# Recognizing an acidic strand and loop on a cyclic nucleotide-binding domain

A surface that mixes carboxylates, hydrophobic side chains and exposed backbone poses a chemical problem: a partner must cover the nonpolar groups while replacing the hydrogen bonds that the polar ones made with water. An antibody Fv faced such a site on a cyclic nucleotide-binding domain-containing protein from Cyanobacteriota. Nothing was assayed, and all structures and effects on binding were a model's predictions.

Target: MLTTVERLLFVRRVPIFKELRDDFIVRLASVMDELEFPTNYTIFQAGDEGRSLYIVVSGKVKVHIGNQQLAVFPKGESFGEMSVFDAQPRSASATTLEACECLELTQEQLYEAIDETPEIAVNIIGILSRRIRELNEKINAIAAKN

Starting Fv: VH: QVQLQQSGAELVRPGTSVKISCKASGYSLTKRVIGWVKQRPGHGLEWIGDIFSHNGKTNYNEKFKGKATLTADTSSSTAYMQLSSLTSEDSAVYFCATAYKGEEYWGQGTTLTVSS VL: DIQMTQSSSSFSVSLGDRTTITCKASEDIDQDLAWFQQKPGNAPRLLISGDNDKQTGVPSRFSGSGSGKDYTLSITSLQTEDVATYYCQQYYEGTRTFGGGTKLEIK

A model of the two together, with the target as the first chain:
Amino acid sequence: MLTTVERLLFVRRVPIFKELRDDFIVRLASVMDELEFPTNYTIFQAGDEGRSLYIVVSGKVKVHIGNQQLAVFPKGESFGEMSVFDAQPRSASATTLEACECLELTQEQLYEAIDETPEIAVNIIGILSRRIRELNEKINAIAAKN
Amino acid sequence: QVQLQQSGAELVRPGTSVKISCKASGYSLTKRVIGWVKQRPGHGLEWIGDIFSHNGKTNYNEKFKGKATLTADTSSSTAYMQLSSLTSEDSAVYFCATAYKGEEYWGQGTTLTVSS
Amino acid sequence: DIQMTQSSSSFSVSLGDRTTITCKASEDIDQDLAWFQQKPGNAPRLLISGDNDKQTGVPSRFSGSGSGKDYTLSITSLQTEDVATYYCQQYYEGTRTFGGGTKLEIK
Repeated sequence: MLTTVERLLFVRRVPIFKELRDDFIVRLASVMDELEFPTNYTIFQAGDEGRSLYIVVSGKVKVHIGNQQLAVFPKGESFGEMSVFDAQPRSASATTLEACECLELTQEQLYEAIDETPEIAVNIIGILSRRIRELNEKINAIAAKN
Repeated sequence: QVQLQQSGAELVRPGTSVKISCKASGYSLTKRVIGWVKQRPGHGLEWIGDIFSHNGKTNYNEKFKGKATLTADTSSSTAYMQLSSLTSEDSAVYFCATAYKGEEYWGQGTTLTVSS
Repeated sequence: DIQMTQSSSSFSVSLGDRTTITCKASEDIDQDLAWFQQKPGNAPRLLISGDNDKQTGVPSRFSGSGSGKDYTLSITSLQTEDVATYYCQQYYEGTRTFGGGTKLEIK
């Protein structure tokens, strides 16, 4: 568990919260749940209902479909945001590669943050755009091998 | 100090049920995953399943579906495993475990003896 | 189900020697493997997971290696406190299976 000060400093540096006002960072840091997972724990599976995204405080989380790894998210990275926005089941599974601590950001908390600071939505769009480009790179690499 | 304290040894009859507890001290079990492992002499270790105390989500080894039921009581920081329809094959030591600050902690084990 | 085989159930080793414990998976587990140590009367202790990620307090003489189906735990310069039973565990894609265990004894 992070101390109150450690949590504030961590949340301030999370990319999706760039441009968030300090008073709202304090509020988010006070209300987000800090969750702990052992190694090799599946936080959610593809097809699950889910209305939270997660931010890695420590450890690493892989996102995958079956045995196909799509990405690995270390400290400071977030995952699980698509189901929060499109209201669809989880598109992939998220499994810890080591013991992890995560902050949970619920849909309600995220939408409140966006209402306060719309730039958060732009930041998330930027992250998703980068991830789409990375997936296109992987698809092209697979096609080149075949 | 972080500890997991399990309930004491049980001697029970076949066909009955038993409920083993796992209580955290020095921290809360809320927002954590509690795993359960079975150990029989000659059979080594078997993963039974786990429960995420935050939302009650469970995962079970297929072998233990219908045998084990995992629950958690966040107000008492206690996780529970109920074993039903006991047979001699359920005689074993049962362990609970959780992660805390990136480290894994285990209970001391609970010996279950199923005897007619 | 992925089965994990530890071919040696026990063997004796001299103090200070290097020893290795092997573990074979029935299918490729992509390094999703953990090593546990257990002393009599105690709970298992996680030593190493994944690509040689050691837990806090695990001595540097312990290391893990392997890929695909074949994995090893190495102990260099064996100490008296290393006498224990060692289990591998696969955790590939949400399933978990332990090997049968390998007991180390002192000659």

The prefixes H: and L: mark the antibody's heavy and light chains, and residues without a prefix belong to the target. Numbering is sequential along each chain and follows no antibody scheme.

## The strand and its adjoining loop

In the starting design, which served as the initial running best, the heavy chain lay along D33 to Y41 and the light chain gathered around N40.

The first variant was H:D50→E + H:F52→M, both in CDR-H2. The aspartate had rested against Y41, and the phenylalanine against L35 and F37. This variant was predicted to bind far more weakly, and the model could not place it reliably on the target. A flexible methionine may have fitted the hydrophobic patch less well than a flat ring, or the longer acid may have crowded Y41.

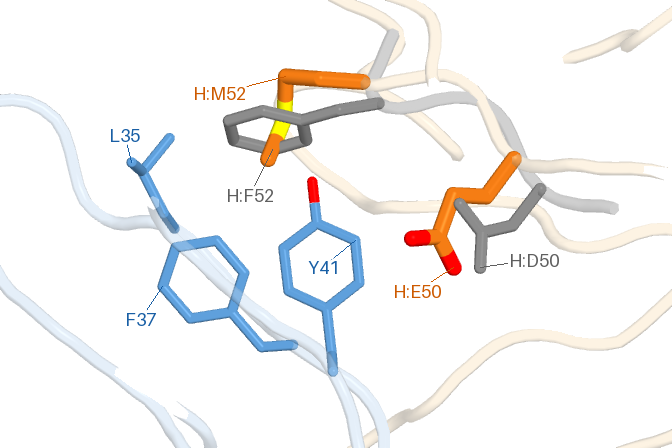
H:D50→E + H:F52→M beside L35, F37 and Y41, with old side chains in gray, new ones in orange and target residues in blue. Dashes in these pictures mark polar contacts in a single prediction; the text follows the consensus of the predictions, so the two can differ.

L:Y91→F removed a hydroxyl from a CDR-L3 residue that lay against N40 and hydrogen-bonded to it through its own backbone. Predicted binding was about the same, and the change was not kept. The phenylalanine touched N40, T95 and L97 without that bond. Elsewhere L:L46 met T39, L:S49 bonded to the backbone of L97, and L:D53 paired with K60, so gains and losses may have cancelled.

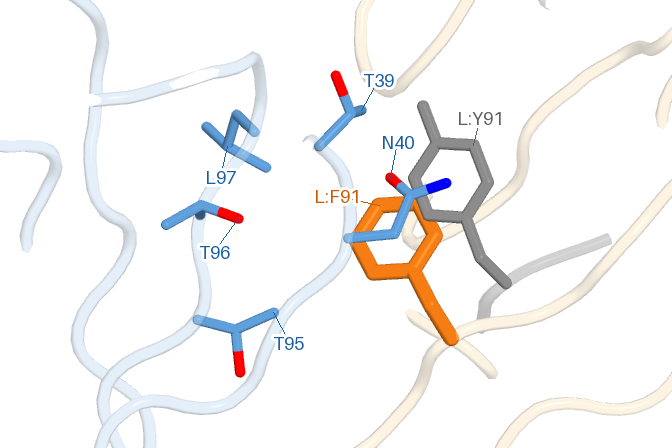
L:Y91→F with T39, N40, T95, T96 and L97.

H:R32→P + H:K101→R altered two partners of E36: the CDR-H1 arginine had formed a salt bridge with it, and the CDR-H3 lysine a backbone hydrogen bond. The variant was a poorer predicted binder than the starting design. H:R101 kept the backbone bond and reached M1, while H:Y100 met M1 and E36. The proline, however, made no lasting contact, and neighboring H:K31 lost its packing against D33 and L35 and its backbone bond to E36. Proline lacks both a charge and an amide hydrogen, and plausibly disturbed the loop's fit to the strand.

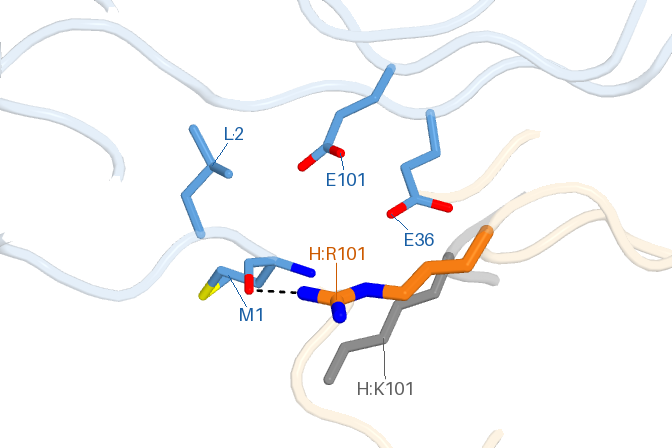
H:K101→R with M1, L2, E36 and E101.

H:F52→I + L:Y92→E replaced the ring covering L35 and F37, along with a tyrosine that touched and hydrogen-bonded to N67. The pair was far inferior by the score and was dropped. No dependable arrangement of the complex emerged. Both variants lacking H:F52 had fared this way, suggesting a need for the ring, although adding a carboxylate near an acidic target could also have been costly.

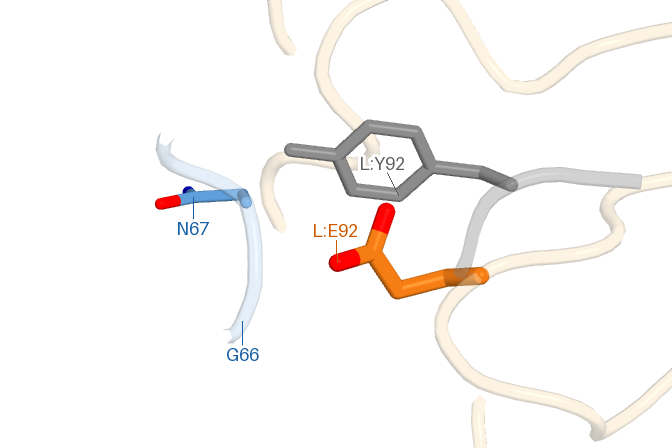
L:Y92→E beside G66 and N67.

## Around N40

The next variant combined H:K101→R + L:Y91→Q, at positions whose backbones had bonded to E36 and N40, respectively. It was predicted to bind more tightly and became the running best. The arginine preserved the bond to E36, while the glutamine lay against N40 and bonded to it through its side chain. L:D32 also settled against N40, and L:Y92 lost its bond to N67. An amide can both donate and accept hydrogen bonds, making glutamine a plausible partner for asparagine, but neither change was tried alone.

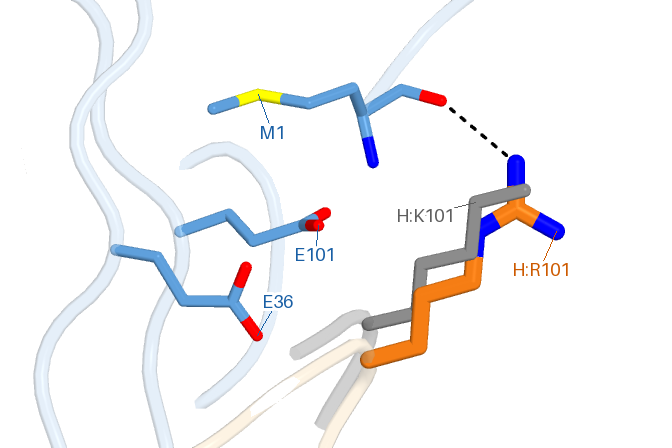
H:K101→R with M1, E36 and E101.

L:D32→S shortened and neutralized the CDR-L1 residue that now rested against N40. This variant was predicted to bind better and was carried forward. The serine only grazed N40, but L:D30 formed a salt bridge with K62 and L:Y92 recovered its bond to N67. The benefit was probably indirect, with a smaller, uncharged residue letting nearby side chains reach their partners.

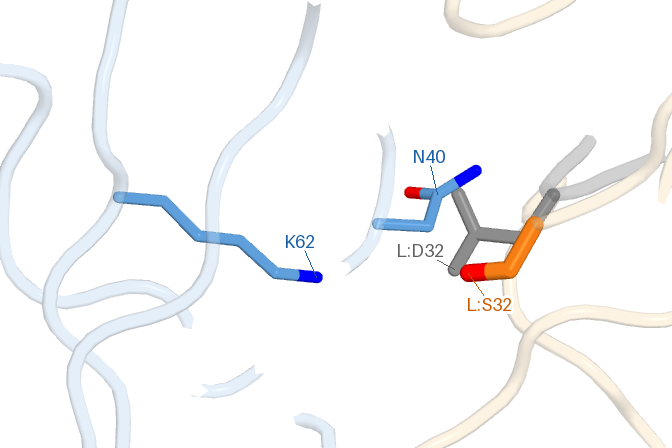
L:D32→S with N40 and K62.

## The central patch and its flanks

H:V33→A + H:H54→N trimmed a valine that covered P38 and Y41 and replaced a histidine that lay against D33 and L35 while bonding to E104. The result was a far poorer predicted binder, with no trustworthy placement on the target. Both changes reduced side-chain bulk, so lost packing was a likely cause, though their shares could not be separated.

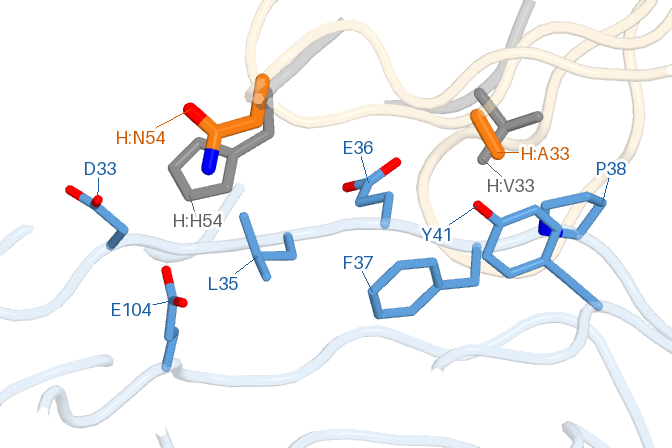
H:V33→A + H:H54→N with D33, L35, P38, Y41 and E104.

H:G102→F put a ring on a CDR-H3 glycine whose backbone had bonded to E36. Predicted binding was weaker, and the glycine stayed. The phenylalanine touched E101, but the bond to E36 disappeared, as did the bridge from L:D30 to K62. Glycine's small size or flexibility may have allowed the loop's close approach to the strand.

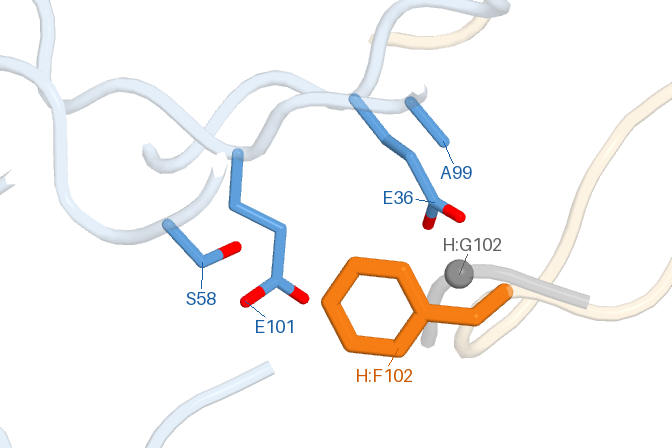
H:G102→F with E36, S58, A99 and E101.

L:S32→N + L:L33→G changed two residues that had only brushed N40. The variant was inferior to the running best by the score. The asparagine skimmed L97 and the glycine found no regular partner. Contacts appeared from H:D50 to Y41, H:R101 to M1 and L:Q91 to T39, but L:Q91 lost its bond to N40, L:D30 its bridge to K62, and H:K31 its packing against D33. Such scattered effects suggested that the Fv had shifted, trading specific polar bonds for less useful contact.

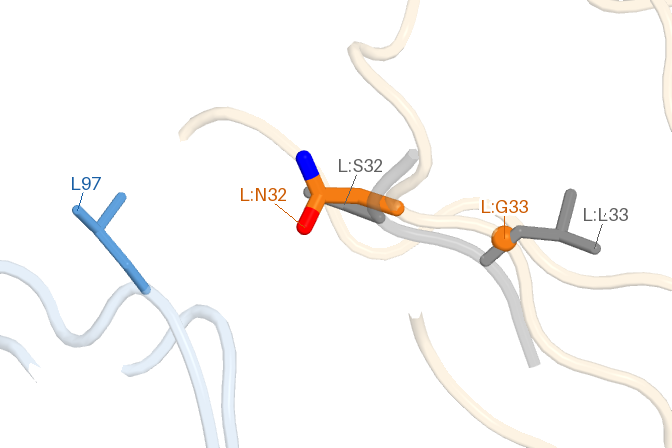
L:S32→N + L:L33→G near L97, with the old binder laid onto the new pose.

## Along E34 to P38

In H:K31→N + H:A99→L, the outgoing lysine had touched D33 and L35, formed a salt bridge with D33 and shared a backbone bond with E36. The alanine had touched P38. This variant was predicted to bind more tightly and became the running best. The asparagine gave up D33, retained the L35 and E36 contacts, and added a bond to the backbone of E34, while the leucine spanned E36 and P38. The extra hydrogen bond, the fuller packing or both may have outweighed the lost ion pair.

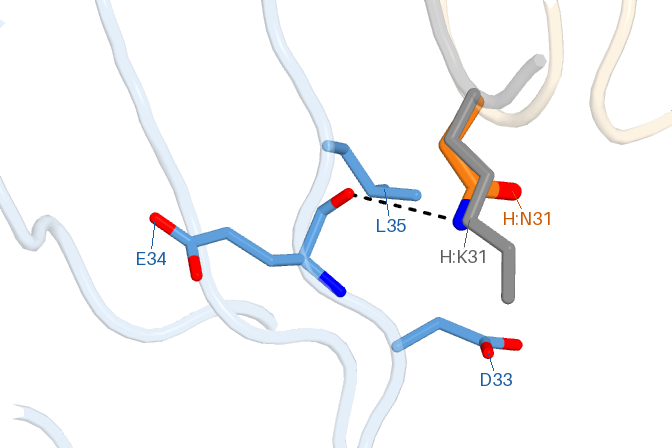
H:K31→N beside D33, E34 and L35.

H:L99→V + L:N52→Y shortened that leucine over E36 and P38 and enlarged a CDR-L2 residue with no consistent target contact. The variant was about level by the score and was not adopted. Valine reached the same two residues and tyrosine remained unengaged, so either branched side chain seemed adequate at H:99.

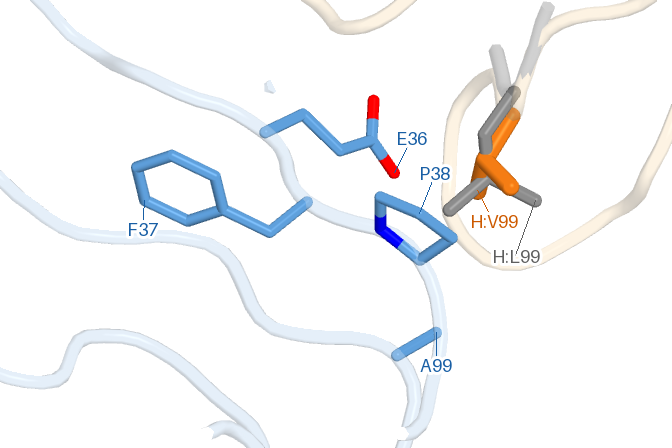
H:L99→V with E36, F37, P38 and A99.

H:N31→K + H:H54→K replaced the asparagine bonded to the strand's backbone and the histidine seated against D33, L35 and E104. The pair was predicted to bind far worse and was discarded. H:K31 regained its earlier contacts, and H:K54 formed salt bridges with D33 and E104. Yet the histidine's packing and the bond to E34 were gone, and L:Q91 parted from N40. Charge pairing apparently could not replace close fit, although neither change was isolated.

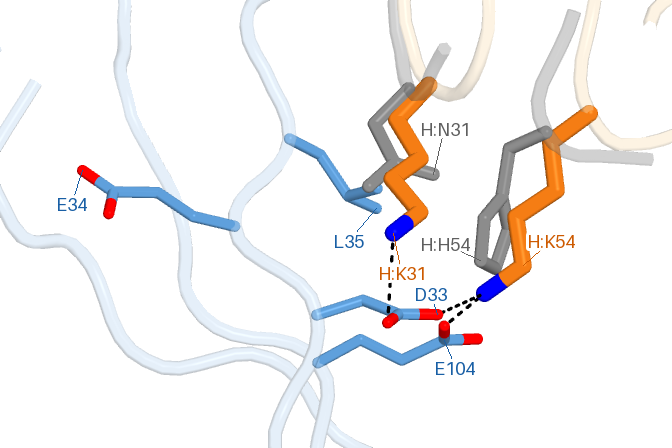
H:N31→K + H:H54→K with D33, E34, L35 and E104.

## The rim of the interface

H:R101→F exchanged a cation for an aromatic ring at a position bonded to E36 through its backbone. It was predicted to bind more weakly, so arginine was retained. The bond survived, the ring touched M1, and L:D53 no longer sat near the like-charged E98. These contacts did not explain the decline, though longer-range attraction to the acidic surface may have been lost.

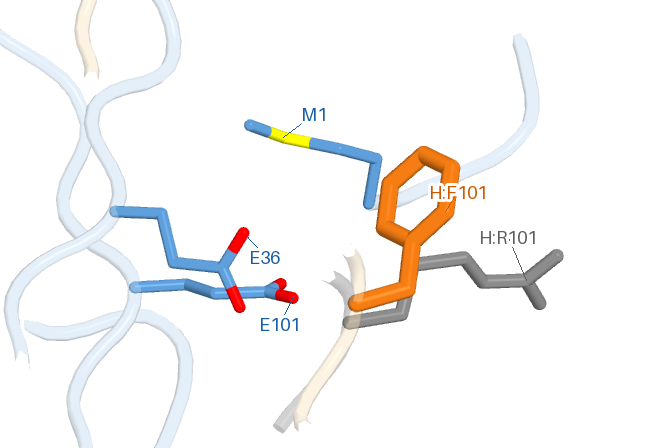
H:R101→F with M1, E36 and E101.

L:L33→Y enlarged a residue in marginal contact with N40. Predicted binding was essentially unchanged, and the leucine stayed. The tyrosine likewise scarcely reached N40, which probably explained its lack of effect. L:D53 again moved clear of E98 without evident benefit.

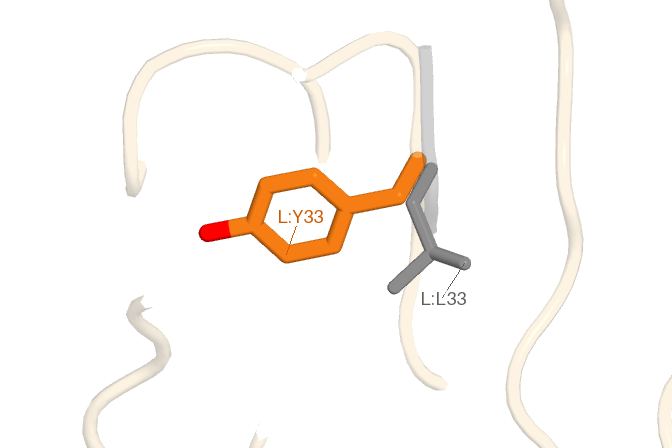
L:L33→Y, with no target residue close enough to be drawn.

## The interface as a whole

The best design overall carried H:K31→N + H:A99→L + H:K101→R + L:D32→S + L:Y91→Q. It was predicted to bind far better than the starting Fv, and its interface was modelled with confidence.

Final Fv: VH: QVQLQQSGAELVRPGTSVKISCKASGYSLTNRVIGWVKQRPGHGLEWIGDIFSHNGKTNYNEKFKGKATLTADTSSSTAYMQLSSLTSEDSAVYFCATLYRGEEYWGQGTTLTVSS VL: DIQMTQSSSSFSVSLGDRTTITCKASEDIDQSLAWFQQKPGNAPRLLISGDNDKQTGVPSRFSGSGSGKDYTLSITSLQTEDVATYYCQQQYEGTRTFGGGTKLEIK

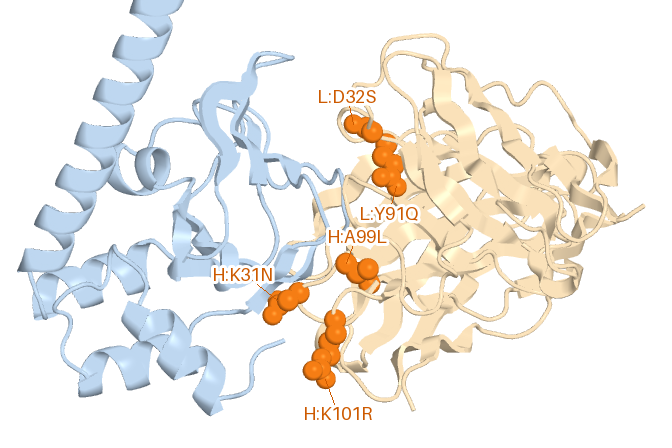
The final complex, with the target in pale blue, the binder in pale orange and side chains that differ from the start as orange spheres.

The predictions favored a binder that satisfied the strand's hydrogen-bonding groups and covered its hydrophobic residues. H:N31 bonded to the backbone of E34 and E36, the backbones of H:R101 and H:G102 engaged E36, and H:R32 paired with its charge. Cover came from H:V33, rings at H:52 and H:54, and leucine or valine at H:99. On the light chain, the preferred arrangement had glutamine at L:91 facing N40, a small neutral residue at L:32, and L:R96 bonded to the backbone of T39 and N40. Farther out, L:D30 met K62 and L:Y92 met N67.

Single changes argued against phenylalanine at H:101 or H:102. Paired changes argued, less directly, against proline at H:32, glycine at L:33, a smaller H:33, and the loss of either CDR-H2 ring. Despite the site's acidity, the predictions favored close packing and well-placed hydrogen bonds over salt bridges gained at their expense.